Designing a minibinder for a Dactylosporangium sulfate transporter

An arginine stands out from one helix of the target, beside a patch of leucines and valines. The target is a sulfate transporter from Dactylosporangium, possibly just one domain of it, and the binder is an 82-residue miniprotein. All structures and binding effects here come from computation, not measurement.

Target sequence: MISVDGELTVMNAAEQHERLLRALGDSPLEVGLAGVTELDTAGLQVLLLLSREAARRGVAVSFAGHSPAVLDVLELVGLSPSLEVDS

Starting binder: SKEELLKRLERVLERNLKISKKFFEKHIHHHHHHEELKEALETKEELFSEIFKNAQKLTEKQIEKLEKFVAGNPLFFIKMMQ

Computed backbone of the complex, before any changes:
């Protein structure tokens, strides 16, 4: 498991994107979101791009421990906790 | 009214995306991995389309929160000059 703690926003999105991609290998990756205190559109994009890259490689990525800040954003944008379109 | 809030949200989304497209156009000639930059922009376009569709189901209070969320910094894309 790799965790994101503190903000996941435009202020650190490039660094976190690079960090998460480096952690993406040949084995399933679990991303811990329990420590995320703030999420903006850039941070959400980081998570979506990671999922797309994992899918492209045929490797599983999952998200766990969604903090209240993350859950609030997912509800507003219409995504499930797995970052899929929530119908 | 909810209709007025949705129109405001649409304008904010369009403005945010326009800034991202302008950033993309300015930097596409300097980015070594053009496909990564293009994917990031496409992902944002898809996300914003889904955000607006979902907003039809939200309360006025939620739409106001969403407006503030998407009015934030529009740029992520890249360490363009790495």
């Amino acid at each position: 498991m790799i965790s994101v703690d503190g903000e996941l926003t435009v202020m650190n999105a490039a660094e976190q994107h690079e960090r998460l991609l480096r952690a993406l290998g040949d084995s399933p990756l679990e991303v811990g979101l329990a420590g995320v205190t703030e999420l903006d559109t850039a941070g959400l994009q980081v998570l979506l791009l990671l999922s797309r890259e994992a899918a492209r490689r045929g490797v599983a990525v999952s998200f766990a421990g969604h903090s209240p800040a993350v859950l609030d954003v997912l509800e507003l944008v219409g995504l499930s906790p797995s970052l899929e379109v929530d119908s | 009214s909810k209709e007025e809030l949705l129109k405001r949200l649409e304008r904010v989304l369009e403005r945010n995306l326009k800034i991202s497209k302008k950033f993309f156009e300015k930097h596409i000639h300097h980015h070594h991995h053009h496909e990564e930059l293009k994917e990031a922009l496409e992902t944002k376009e898809e996300l914003f389309s889904e955000i607006f569709k979902n907003a039809q189901k939200l309360t006025e209070k939620q739409i106001e929160k969403l407006e503030k969320f998407v009015a934030g910094n529009p740029l992520f894309f890249i360490k363009m000059m790495q």

Every edit is in the binder. Each mutant is made from, and compared with, the current lead, which at first is the starting binder.

1. Problem: What happens when Glu39 and Glu46, both on helix 2, go to Leu?

Solution: Predicted affinity is essentially unchanged, so the lead stays. Glu39 forms salt bridges with target Arg52 and Arg56, and Glu46 with Arg52. Leu39 instead rests against target Leu49, Arg52 and Glu53, while Leu46 reaches Ser87. The new packing may offset the lost charge pairs.

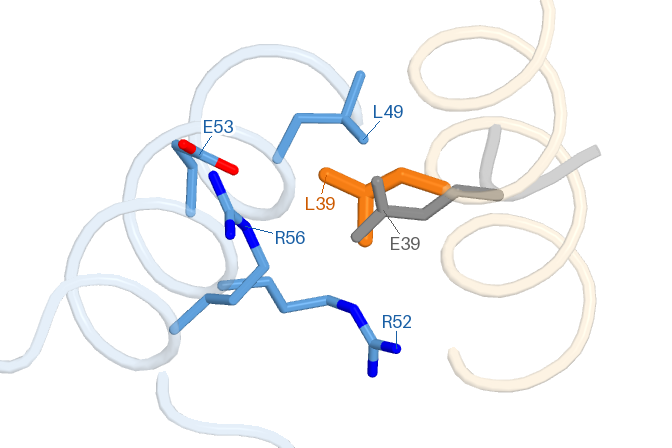
Glu39 to Leu near target Leu49, Arg52, Glu53 and Arg56, with the old side chain gray, the new one orange and target residues blue. Each close-up shows one of several predicted models, with close polar atoms joined by dashes; the discussion ignores those that don't recur across predictions.

2. Problem: How does Glu50 to Gln on helix 2 fare together with Leu75 to Gln in a loop?

Solution: The mutant comes out ahead in the prediction and becomes the current lead. Gln50 keeps the contact with target Val85 and adds hydrogen bonds to the backbone of Val77 and Gly78. An amide can donate to backbone carbonyls, which a carboxylate cannot. Position 75 merely loses a faint contact with target Val10. Gln50 is the likelier cause, but neither edit is tested alone.

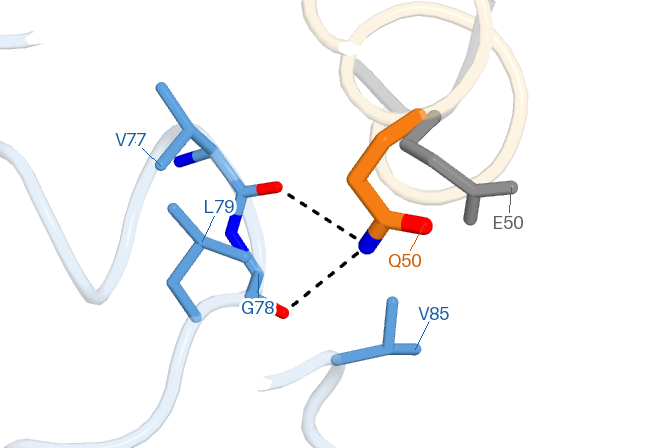
Glu50 to Gln near target Val77, Gly78, Leu79 and Val85.

3. Problem: What does Thr43 to Val do on helix 2?

Solution: Predicted affinity increases, and this mutant takes over as the current lead. Thr43 lies against target Leu48 and Leu49 and hydrogen-bonds to Arg52. Valine, similar in shape but with a methyl replacing the hydroxyl, packs against all three. This leucine-lined spot seems to value nonpolar surface above the hydrogen bond.

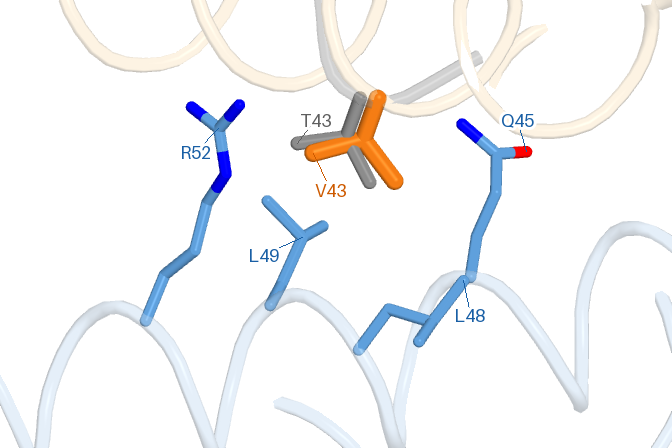
Thr43 to Val near target Gln45, Leu48, Leu49 and Arg52.

4. Problem: What follows from Lys65 to Arg on helix 3, plus Asn73 to Ala in a loop?

Solution: The modelled interaction gets weaker. Arg65 retains the contact with target Leu76 and adds a salt bridge to Asp72, but Ala73 gives up target Val10 and only grazes Thr41. Binder Phe77 loses target Ala13, His17 and Ala42, and its neighbor Phe76 partly takes its place. This loop rearrangement may outweigh the new bridge.

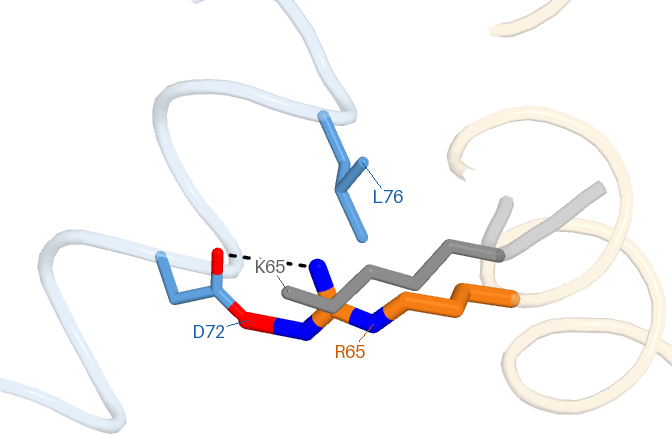
Lys65 to Arg near target Asp72 and Leu76.

5. Problem: What is the effect of Val43 to Ala?

Solution: This mutant is a poorer predicted binder. Alanine still touches target Arg52 but no longer reaches Leu48 or Leu49. Taken with the threonine comparison, this suggests that the position needs enough nonpolar bulk to meet both leucines.

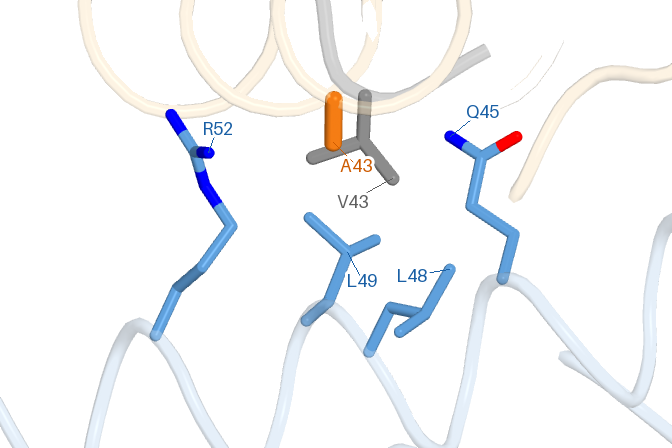
Val43 to Ala near target Gln45, Leu48, Leu49 and Arg52.

6. Problem: Does Leu66 to Met on helix 3 make a difference?

Solution: The prediction hardly moves, and the lead is kept. Methionine preserves leucine's contact with target Leu76 and extends to Val77, while binder Phe77 loses target Ala42 and Leu49. Either hydrophobic side chain appears adequate here.

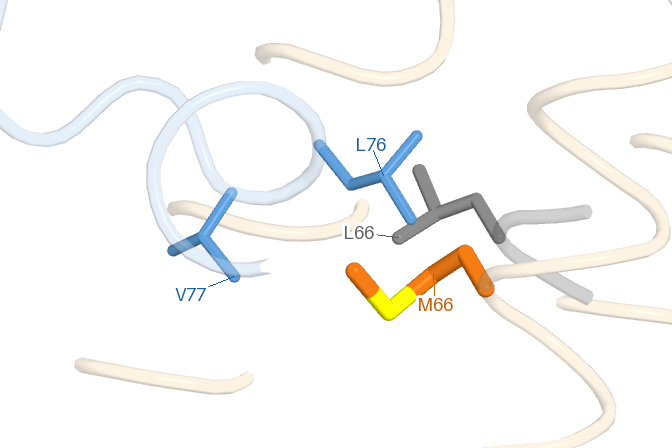
Leu66 to Met near target Leu76 and Val77.

7. Problem: What happens with Leu58 to Asn, in the loop between helices 2 and 3?

Solution: Predicted affinity decreases sharply. Leu58 leans on target Leu76, whereas Asn58 finds no lasting partner and the binder shifts position. Binder Asn54 also loses its hydrogen bond to the backbone of target Glu75. A small polar amide is probably a poor substitute beside this hydrophobic surface.

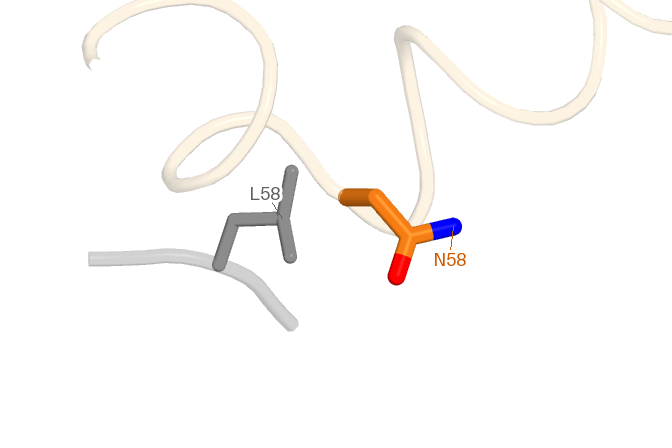
Leu58 to Asn, with the old binder laid onto the new pose and no target residue close enough to draw.

8. Problem: How does Gln62 to Val on helix 3 compare?

Solution: It comes out far behind in the prediction. Glutamine hydrogen-bonds to target Glu75 and lies against Leu76. The shorter valine cannot make that bond and only brushes Leu76. Binder Gln50, Asn54 and Leu58 lose contacts too, so Gln62 may steady this whole edge of the interface.

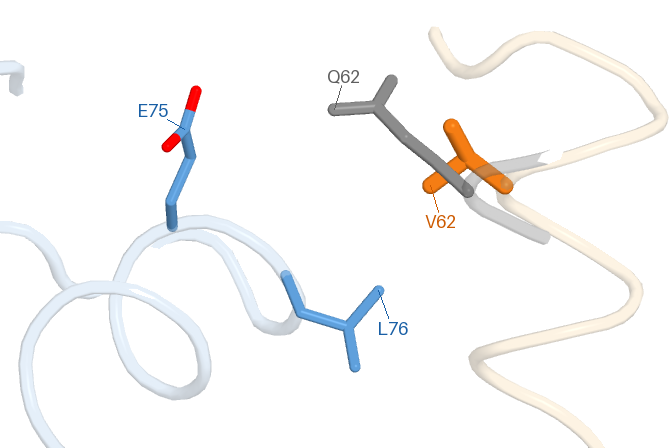
Gln62 to Val near target Glu75 and Leu76.

9. Problem: What comes of Leu47 to Asp on helix 2, with Phe69 to Tyr on helix 3?

Solution: The pair is computed to be highly unfavorable, and no reliable binding arrangement emerges. In the lead, Leu47 meets target Leu44 and Leu48, and Phe69 meets Asp40, Thr41 and Val73. Burying a carboxylate against leucines is probably costly, though tyrosine's added hydroxyl could also contribute.

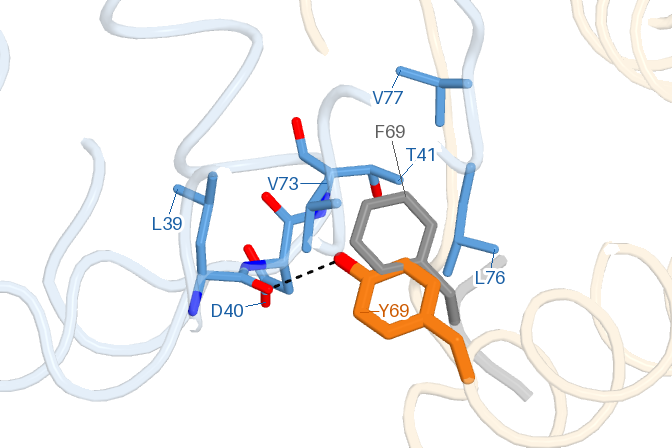
Phe69 to Tyr near target Asp40, Thr41, Val73 and Val77.

10. Problem: What about Glu39 to Trp and Lys57 to Gln, both on helix 2?

Solution: Predicted affinity decreases. Trp39 lies against target Arg52 and Arg56 but loses the salt bridges and the Leu49 contact. Position 57 has no stable target contact either way. Since the earlier Leu39 mutant tolerates losing those bridges, tryptophan's bulk may be the trouble, although the edits cannot be separated.

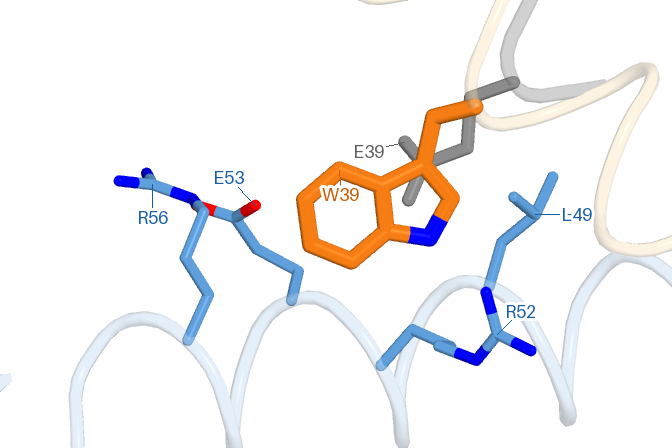
Glu39 to Trp near target Leu49, Arg52, Glu53 and Arg56.

11. Problem: How do Lys57 to Pro and Asn73 to Trp act together?

Solution: The modelled interaction gets much weaker. Trp73 contacts target Thr41 in place of Val10, and binder Phe48 loses its own contact with Thr41. Pro57, like the lysine, makes no regular target contact, but proline could distort the end of helix 2. Either edit might be responsible.

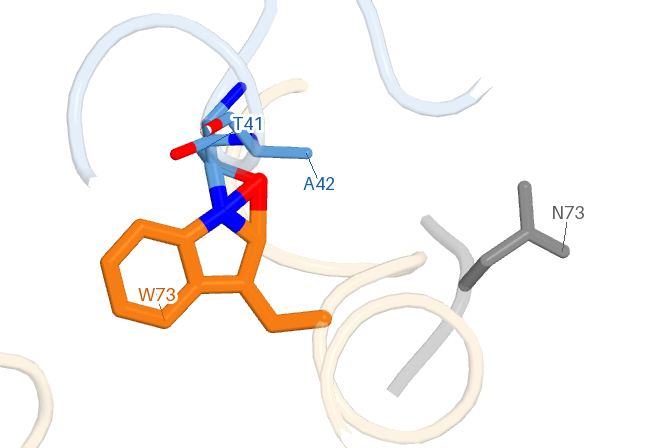
Asn73 to Trp near target Thr41 and Ala42, with the old binder laid onto the new pose.

12. Problem: What does Glu42 to Leu do on helix 2?

Solution: The edit is computed to be unfavorable. Glu42 forms a salt bridge with target Arg52, which leucine scarcely reaches, and binder Glu39 also loses its bridge to target Arg56. Here the charge pair seems to be lost with little packing in return.

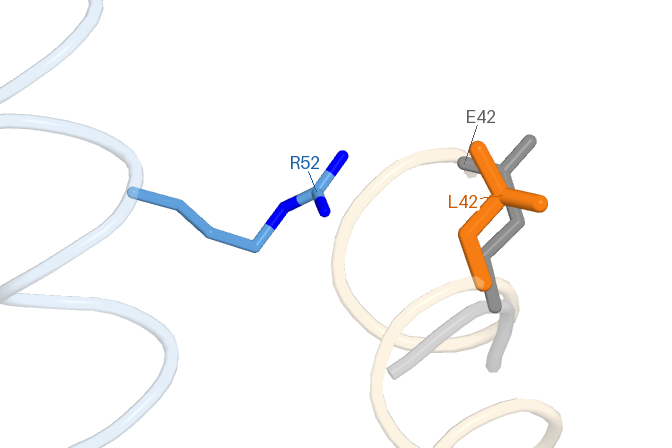
Glu42 to Leu near target Arg52.

13. Problem: What results from Val43 to Arg, with Val70 to Pro on helix 3?

Solution: This is a far poorer predicted binder, and its placement on the target is uncertain. Arginine would bring a long, positive side chain to valine's spot among target Leu48, Leu49 and Arg52. Val70 only skims target Thr41, but proline could disrupt its helix. Both are plausible causes.

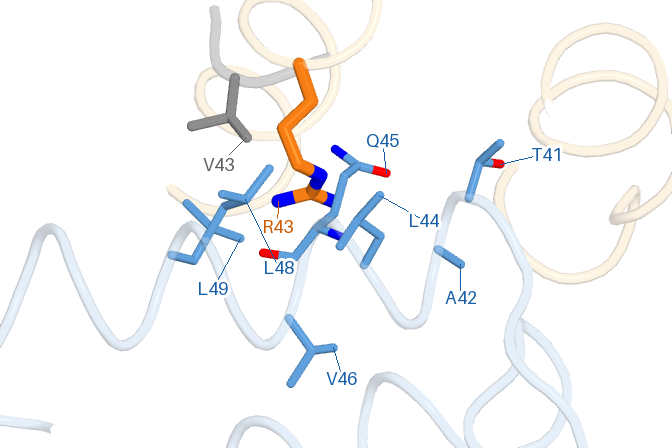
Val43 to Arg near target Leu44, Gln45, Leu48 and Leu49, with the mutant laid onto the earlier design's pose.

14. Problem: How do Glu39 to Asp and Asn54 to Arg, both on helix 2, turn out?

Solution: The mutant is about level in the prediction, so neither edit is kept. Asp39 still pairs with target Arg52 but loses Arg56 and Leu49 and sits near the like-charged Glu53. Arg54 keeps asparagine's packing against target Val77 and Gly78 and its hydrogen bond to the Glu75 backbone, though not the one to Leu76. The surviving contacts apparently suffice.

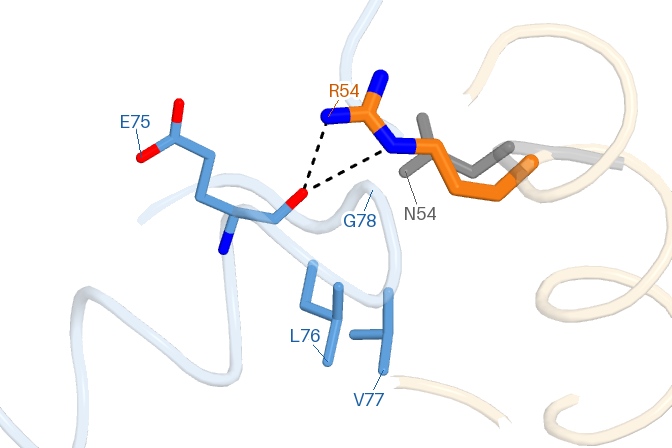
Asn54 to Arg near target Glu75, Leu76, Val77 and Gly78.

15. Problem: What happens when Leu47 to Asp is combined with Leu66 to Phe?

Solution: Predicted affinity decreases steeply, with no dependable model of the complex. Aspartate again replaces a leucine facing target Leu44 and Leu48, while phenylalanine adds bulk where Leu66 meets target Leu76. Both Asp47 mutants behave alike, which points to the buried charge without isolating it.

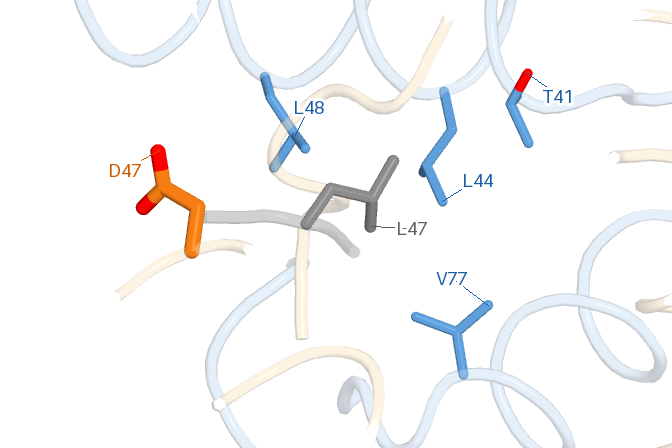
Leu47 to Asp near target Thr41, Leu44, Leu48 and Val77, with the mutant laid onto the earlier design's pose.

16. Problem: What is the effect of two loop edits, Leu58 to Val and Ile78 to Met?

Solution: The mutant comes out behind in the prediction. Val58 loses target Leu76, and Met78 loses isoleucine's marginal contact with target His17. Valine is nonpolar but shorter than leucine, so reach may matter at position 58 as well as polarity. Met78 could share the blame.

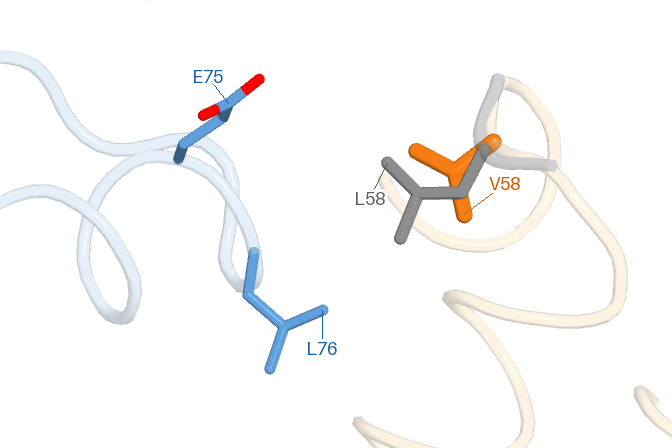
Leu58 to Val near target Glu75 and Leu76.

17. Problem: How does Glu39 to Trp fare alongside Lys44 to Met on helix 2?

Solution: The combination is computed to be strongly unfavorable. Trp39 again trades the salt bridges and target Leu49 for packing against Arg52 and Arg56, and binder Gln50 again loses its hydrogen bond to the target's Val77 backbone. Met44 touches target Gln45 just as lysine does, so the contacts do not explain the size of the drop.

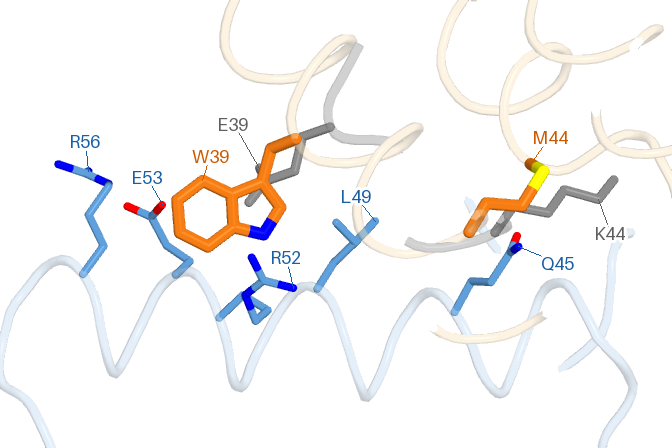
Glu39 to Trp and Lys44 to Met near target Gln45, Leu49, Arg52 and Arg56.

18. Problem: What does Phe77 to Trp do in the binder's final loop?

Solution: Predicted affinity stays about the same, and phenylalanine remains. Both rings nestle among target Ala13, Ala14, His17, Ala42, Gln45, Val46 and Leu49. Tryptophan adds a hydrogen bond to Gln45, perhaps offset by contacts lost at binder Lys44, Asn54 and Leu58.

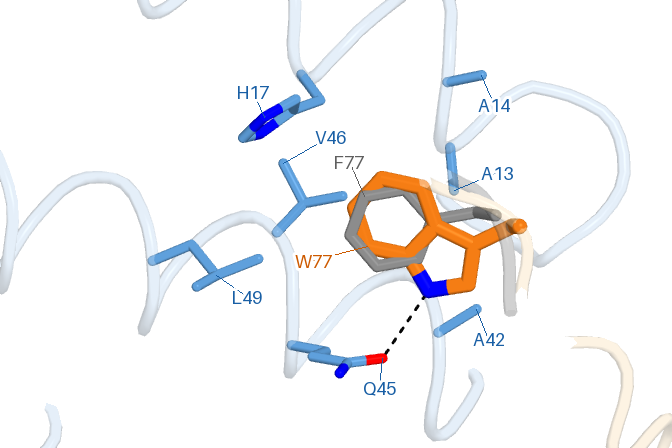
Phe77 to Trp near target Ala13, His17, Ala42, Gln45 and Leu49.

The best design overall is mutant 3, which carries Thr43 to Val, Glu50 to Gln and Leu75 to Gln. It is a far better predicted binder than the starting design, with a confidently modelled interface.

Final binder: SKEELLKRLERVLERNLKISKKFFEKHIHHHHHHEELKEALEVKEELFSQIFKNAQKLTEKQIEKLEKFVAGNPQFFIKMMQ

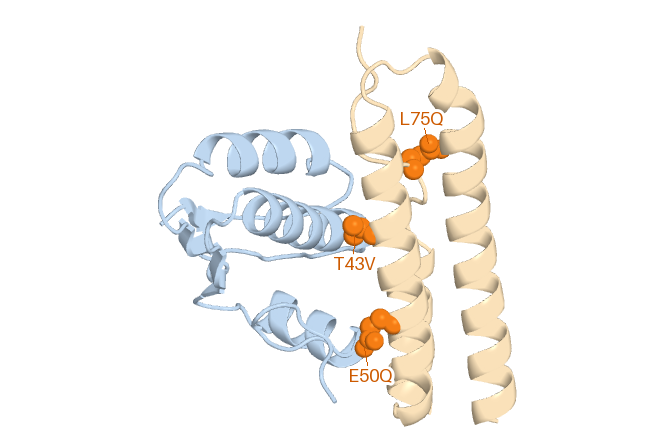
The final complex, with the target pale blue, the binder pale orange and side chains that differ from the start as orange spheres.

For this target, the predictions favor a nonpolar center: binder Val43 and Leu47 against target Leu44, Leu48 and Leu49, and Leu58 with leucine or methionine at 66 around target Leu76. Binder Phe69 covers target Thr41 and Val73, and either phenylalanine or tryptophan at 77 suits the pocket beside target His17.

At the edges, they favor binder Gln62 bonding to target Glu75, hydrogen-bond donors at 50 and 54 facing the target backbone from Glu75 to Gly78, and Glu42 paired with target Arg52. The salt bridges from binder positions 39 and 46 appear more replaceable.

The predictions argue against alanine at 43, leucine at 42, valine at 62 and shorter side chains at 58. On evidence from paired edits only, they also discourage charge at 43 or 47, tryptophan at 39, replacing Asn73, and proline within the helices.